# Mutating a nanobody against a bacterial DNA methyltransferase

The target is a bacterial DNA methyltransferase, or possibly one domain of it: MDDARVKRVRAVVAAIPAGEVLSYGEVAGRAGLQSARLVGRILAESHGLPWHRVIRADGTPTPHLAAQQIALLRAEGVRLVKGRIAR

The starting nanobody, numbered sequentially along its chain, is: QVQLVESGGGLVQPGGSLRLSCAASGFTVSDKDMYWVRQAPGKGPEWLSHMARYSDSTKYTDSVKGRFTISRDNAKNTLYLQMNSLKPDDTAVYYCVAPSVSGMGSLYWGQGTQVTVSS

The predicted pose of the binder on its target:
Amino acid sequence: MDDARVKRVRAVVAAIPAGEVLSYGEVAGRAGLQSARLVGRILAESHGLPWHRVIRADGTPTPHLAAQQIALLRAEGVRLVKGRIAR
Amino acid sequence: QVQLVESGGGLVQPGGSLRLSCAASGFTVSDKDMYWVRQAPGKGPEWLSHMARYSDSTKYTDSVKGRFTISRDNAKNTLYLQMNSLKPDDTAVYYCVAPSVSGMGSLYWGQGTQVTVSS
């Protein structure tokens, strides 16, 4: 059910601790979705979630929000290595 | 509506201490990740400290680690920054920051409180 999957995605993202990250694909997998792209849409339509803790599979930040995402992650103790978010 | 109001800034001598307050309204401080950020004249913003939502987990940037302490009082809905061993390089406007209720990339910023460390 699409509504139940939206709630699961939001719950998975909300539960990511500070200092940790998941990829869009990892969020999708935990929520029972096959589409990492759907995770991105759900996050864009959601409020109050730690969206900055969700990264691209190659470790790069979300385009156009990259500087803010990096600043938030660094404030939480996450490191960057060669411009990519380290896990 | 969300509002963040910083206070407690002022003029202090090197080695001194100040406690900054950030009074929040429109949300419960324990429900959001909260940050302290400072901006010195002619420099970009420096993200100093983070307090995690729903927990007491905290993080600090190296320049303030061991000298500054973030805390929160949920009964007063207020975030604090205890600043000890202040140095002239700590001179800046200090802001508390919280995630916006709007979509990705939006943040609420307070108006800031000035801290000046000078002999």

All structures and mutational effects described here are computational predictions, not measurements.

## Y35M

Tyr35, in the nanobody's CDR1, rests against the target's Leu72 and Ala75 and hydrogen bonds to its Glu76. Replacing it with methionine is predicted to be deleterious. The mutant has no reliable binding pose. Methionine is hydrophobic but lacks both the flat ring and the hydroxyl, and either loss could matter.

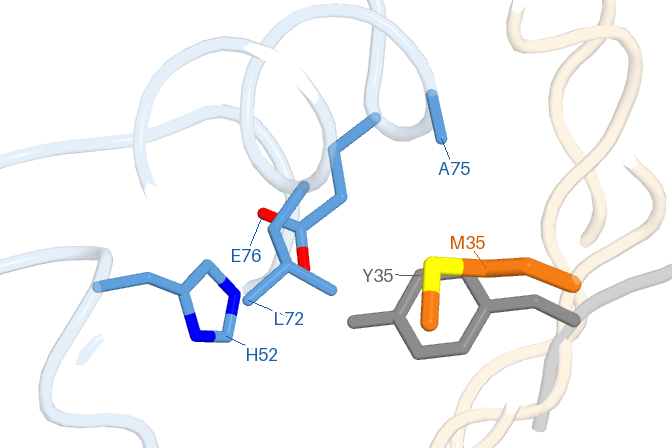
Y35M beside the target's His52, Leu72, Ala75 and Glu76, with the old side chain in gray, the new one in orange and target residues in blue. The close-ups each come from a single predicted structure, whose polar contacts are dashed; the description keeps to bonds found in a majority of the models.

## L107P

In CDR3, Leu107 leans on the target's Gln68. Proline here is predicted to be deleterious, and the nanobody can no longer be placed with confidence. Proline has less reach than leucine and restricts the backbone, so it may give up the contact and distort the loop.

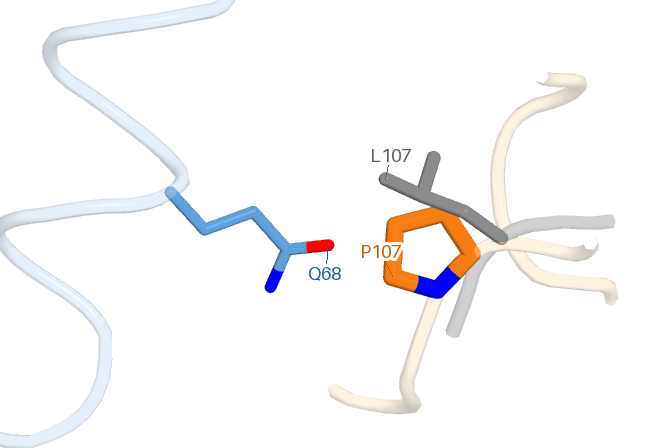
L107P next to the target's Gln68.

## K59M

Lys59, in CDR2, lies against the target's Glu76. The mutation to methionine is predicted to be neutral, so the starting design remains the current lead. Met59 keeps the Glu76 contact and also touches the target's Gly77. Lysine's charge apparently adds little that an uncharged chain of similar length cannot make up for.

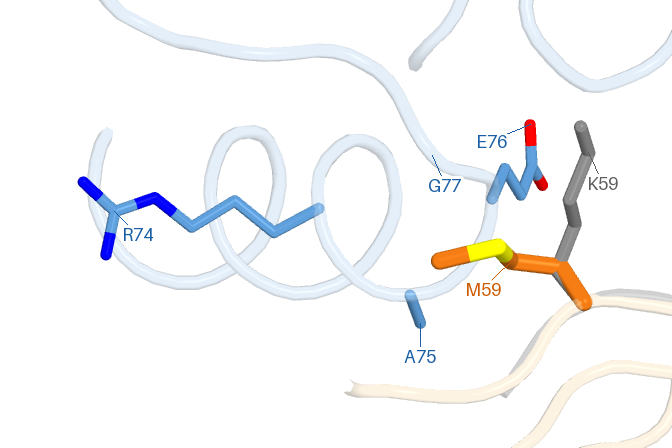
K59M with the target's Arg74, Ala75, Glu76 and Gly77.

## H50R

This mutant puts arginine in place of CDR2's His50, which contacts the target's Ala75 and Glu76. The predicted effect is deleterious, with no dependable model of the complex. A positive charge near Glu76 might seem attractive, but arginine may be too long for the space, and the target's own Arg53 is nearby.

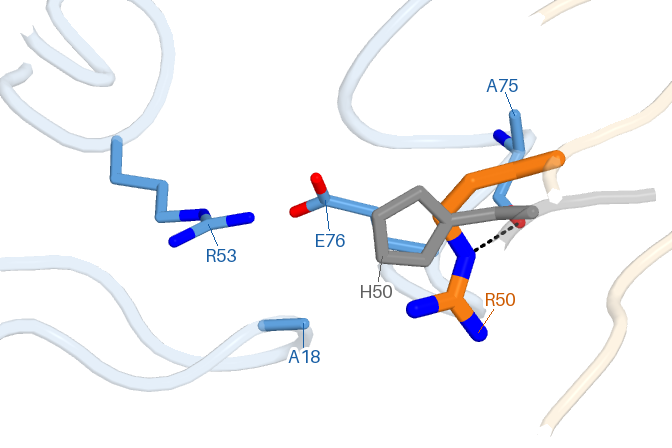
H50R among the target's Ala18, Arg53, Ala75 and Glu76.

## G105K

Gly105, in CDR3, hydrogen bonds through its backbone to the target's Gln68. Introducing lysine is predicted to be deleterious. The pose becomes uncertain, perhaps because the loop needs glycine's small size or flexibility to bring its backbone up to Gln68.

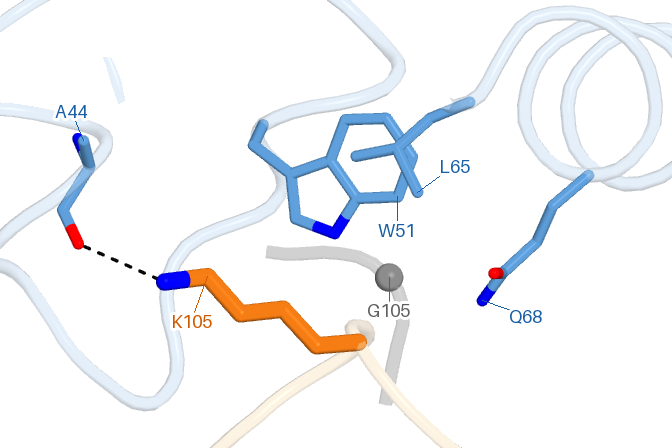
G105K with the target's Ala44, Trp51, Leu65 and Gln68.

## G105R

Arginine now replaces the same glycine, whose backbone bonds to the target's Gln68. This mutation is also predicted to be deleterious and leaves the binding mode unresolved. Both substitutions are long and positively charged, so they cannot tell us whether bulk, charge or lost flexibility is responsible.

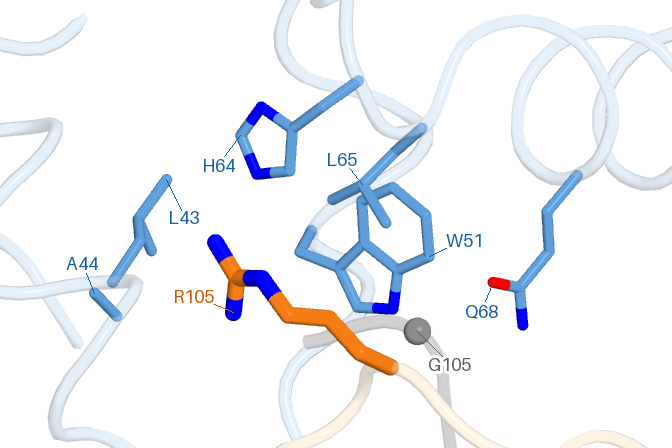
G105R with the target's Leu43, Ala44, Trp51, His64, Leu65 and Gln68.

## S106D

Next along CDR3, Ser106 only grazes the target's Gln68. An aspartate in its place is predicted to be deleterious, and no convincing pose emerges. So faint a contact does not explain the result, though the added charge could disturb the loop.

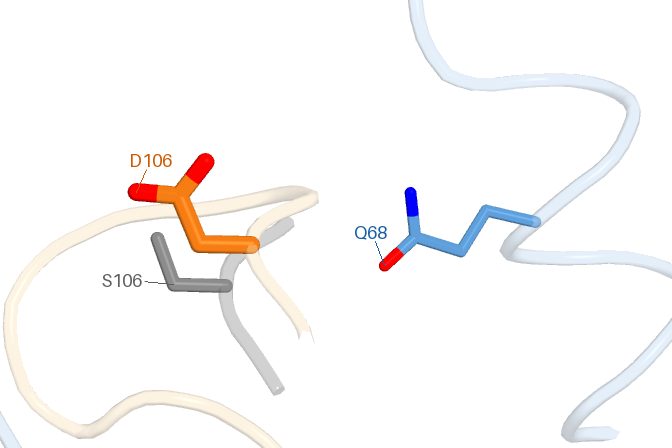
S106D near the target's Gln68.

## M104P

CDR3's Met104 nestles among the target's Leu43, Ala44, Trp51 and Leu65. Swapping it for proline is predicted to be deleterious. The mutant cannot be positioned reliably. A long, flexible, nonpolar side chain suits this hydrophobic patch, whereas proline probably falls short of it and may also bend the loop.

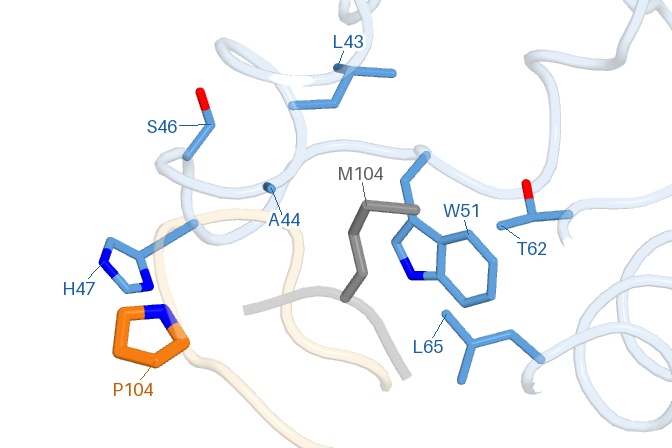
M104P laid onto the earlier design's pose, with the target's Leu43, Ala44, Ser46, His47, Trp51, Thr62 and Leu65.

## Y35L

Back in CDR1, leucine replaces the tyrosine that covers the target's Leu72 and Ala75 and bonds to Glu76. The change is predicted to be deleterious, again without a trustworthy pose. Together with Y35M, this suggests that hydrophobicity alone is not enough at this position.

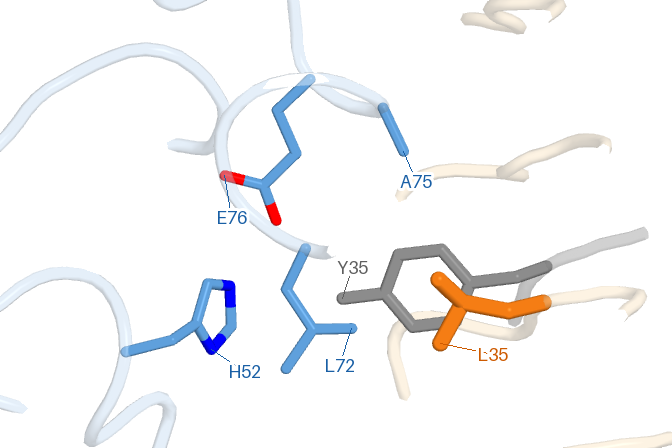
Y35L beside the target's His52, Leu72, Ala75 and Glu76.

## S100A

Ser100, in CDR3, just brushes the target's Gly48. Removing its hydroxyl by mutation to alanine is predicted to be deleterious. The placement of the nanobody becomes doubtful, which hints at a role for the hydroxyl that the starting contacts do not reveal.

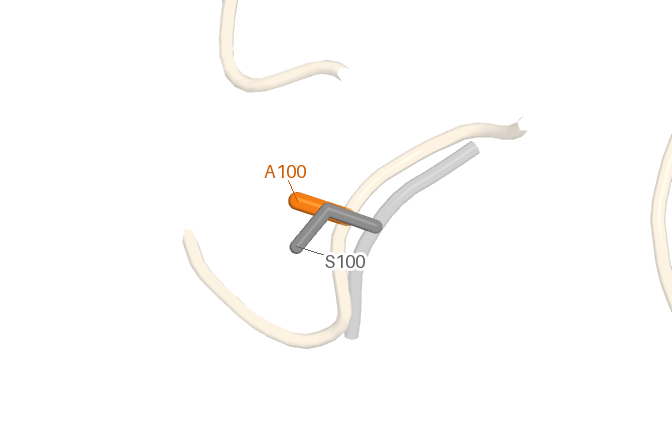
S100A, with no target residue near enough to be drawn.

## K32Y

Lys32, in CDR1, makes no consistent contact with the target. Tyrosine here is predicted to be strongly beneficial, and this mutant becomes the current lead.

Tyr32 settles against the target's Gly48, and the nanobody's Ser100 now sits against that glycine too. Elsewhere, the nanobody's Arg53 loses its hydrogen bond to the backbone of the target's Ala14, but it is also no longer close to the like-charged Arg53 of the target. Glycine leaves its backbone exposed, offering a good surface for an aromatic ring. The gain probably reflects this new contact together with the shifts around it.

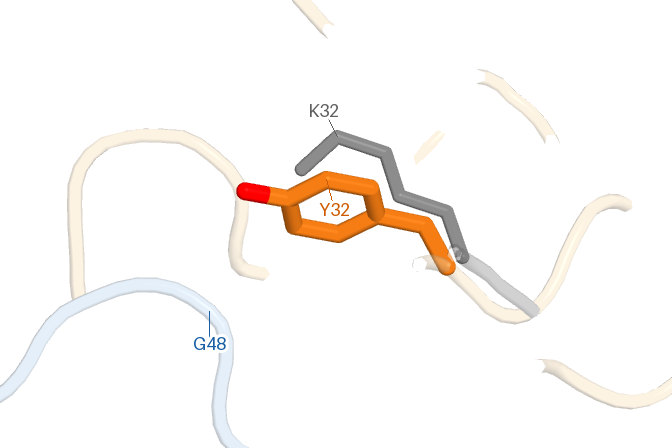
K32Y next to the target's Gly48.

## V101S

In the current lead, which carries K32Y, CDR3's Val101 lightly touches the target's His47 and Gly48. Mutating it to serine is predicted to be strongly deleterious. No credible pose remains. Such light contacts do not account for so large an effect, although the branched valine may help hold the loop in shape.

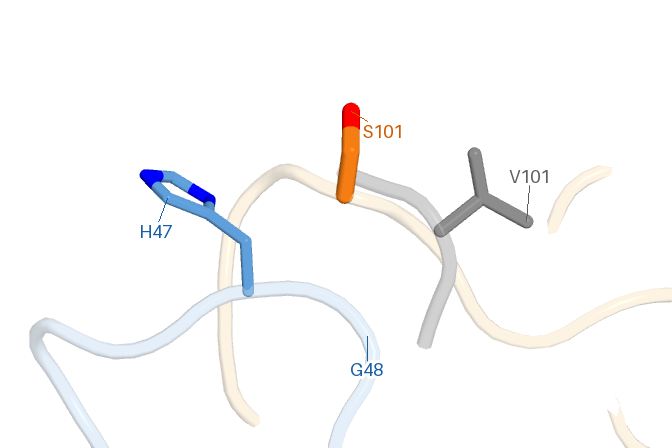
V101S with the target's His47 and Gly48.

## K59R

The nanobody's Lys59, still resting on the target's Glu76, is changed to arginine. The prediction is beneficial, making K32Y/K59R the current lead.

Arg59 lies against Glu76 and Gly77 and hydrogen bonds to the backbone of the target's Arg74 and Ala75. These residues sit at the end of a helix, where exposed carbonyl oxygens suit arginine's broad guanidinium group. Methionine also reached Gly77 and was neutral, albeit before K32Y, so the hydrogen bonds are the likelier source of the gain.

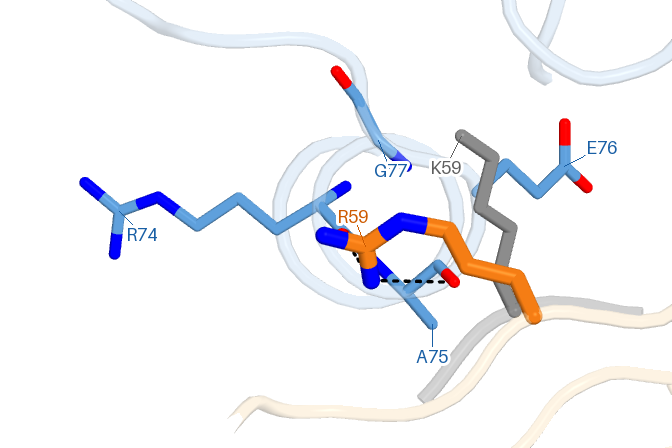
K59R with the target's Arg74, Ala75, Glu76 and Gly77.

## S100T

In the current lead, the nanobody's Ser100 sits snugly against the target's Gly48, shares a backbone-to-backbone hydrogen bond with it, and also bonds to Trp51 and the backbone of Leu49. Threonine adds just a methyl group. Its effect is predicted to be strongly deleterious.

Thr100 keeps the backbone bond to Gly48 and touches Leu49, but the bonds to Leu49 and Trp51 disappear. Farther away, the nanobody's Trp47 loses contact with the target's Ala75, and its Arg53 and Arg59 lose their bonds to the backbones of Gly48 and Arg74, respectively. The methyl group probably crowds a tight site and shifts the whole nanobody. Taken with S100A, this suggests a need for both a hydroxyl and a small side chain.

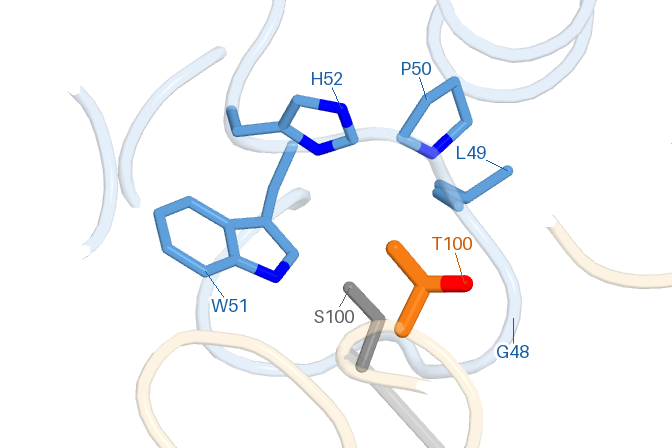
S100T among the target's Gly48, Leu49, Pro50, Trp51 and His52.

## L107N

Here asparagine replaces the nanobody's Leu107, which leans on the target's Gln68. A strongly deleterious effect is predicted.

Asn107 keeps the contact and even adds a hydrogen bond to Gln68. However, the nanobody's Arg59 loses its bonds to the backbone of Arg74 and Ala75, and its Ser100 no longer fits closely against Gly48. The local gain seems to come at the cost of the wider fit. As with proline, leucine's nonpolar bulk may be what is missing.

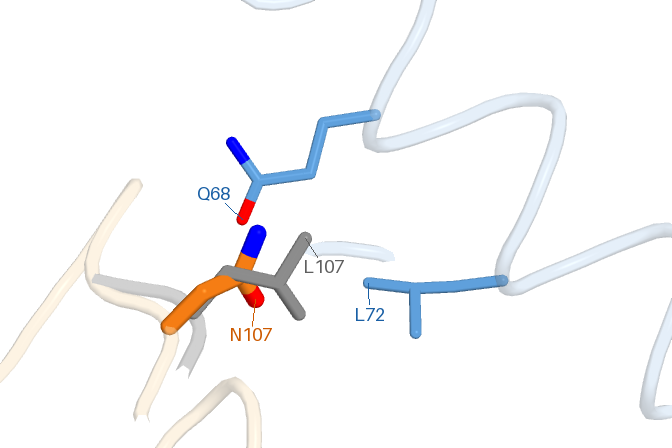
L107N with the target's Gln68 and Leu72.

## Y35R

This mutant places arginine at the nanobody's position 35, where tyrosine contacts the target's Leu72 and Ala75 and bonds to Glu76. It is predicted to be strongly deleterious, with no well-defined pose. Arginine could in principle pair with Glu76, but it would bring a charge onto a nonpolar surface. Methionine, leucine and arginine each seem unable to match tyrosine's combination of ring and hydroxyl.

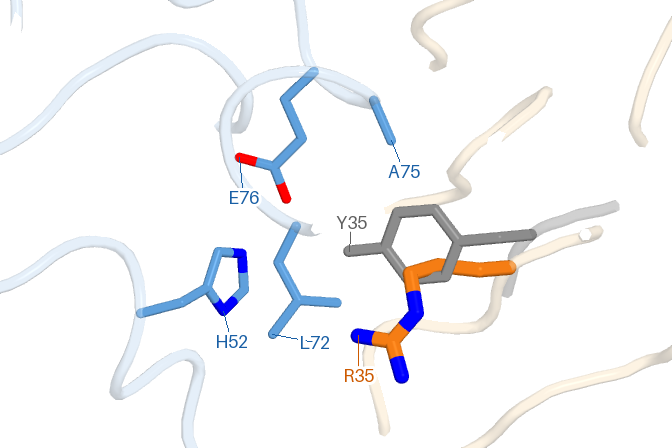
Y35R beside the target's His52, Leu72, Ala75 and Glu76.

## What this target wants from a binder

The best design overall is K32Y/K59R, with a confidently modelled interface that is predicted to be much better than the starting one.

Its sequence is: QVQLVESGGGLVQPGGSLRLSCAASGFTVSDYDMYWVRQAPGKGPEWLSHMARYSDSTRYTDSVKGRFTISRDNAKNTLYLQMNSLKPDDTAVYYCVAPSVSGMGSLYWGQGTQVTVSS

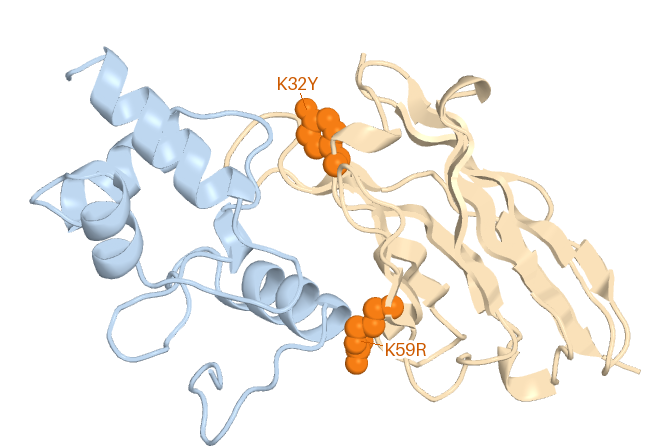
The final complex, with the target in pale blue, the nanobody in pale orange and the side chains that differ from the start as orange spheres.

Along the target helix bearing Leu72, Ala75 and Glu76, the predictions favor a tyrosine at nanobody position 35, the compact His50, and an arginine at 59 that can bond to the backbone at the helix's end. The nanobody's Trp47 and Pro99 add nonpolar contacts here, and its Asp33 forms a salt bridge with the target's Arg53, though none of these three was varied.

At the target's Gly48 loop, the predictions favor an aromatic tyrosine at position 32 and a small, hydrogen-bonding serine at 100, with valine beside it at 101. Further along CDR3, they favor the long, nonpolar Met104 on the patch formed by Leu43, Ala44, Trp51 and Leu65, with Gly105 and Leu107 meeting Gln68.

They disfavor proline at 104 or 107, long positive side chains at 35, 50 or 105, aspartate at 106, aliphatic substitutes for Tyr35, polar ones for Val101 or Leu107, and even small changes to Ser100. In these models, a new contact helps only when the rest of the interface stays largely in place.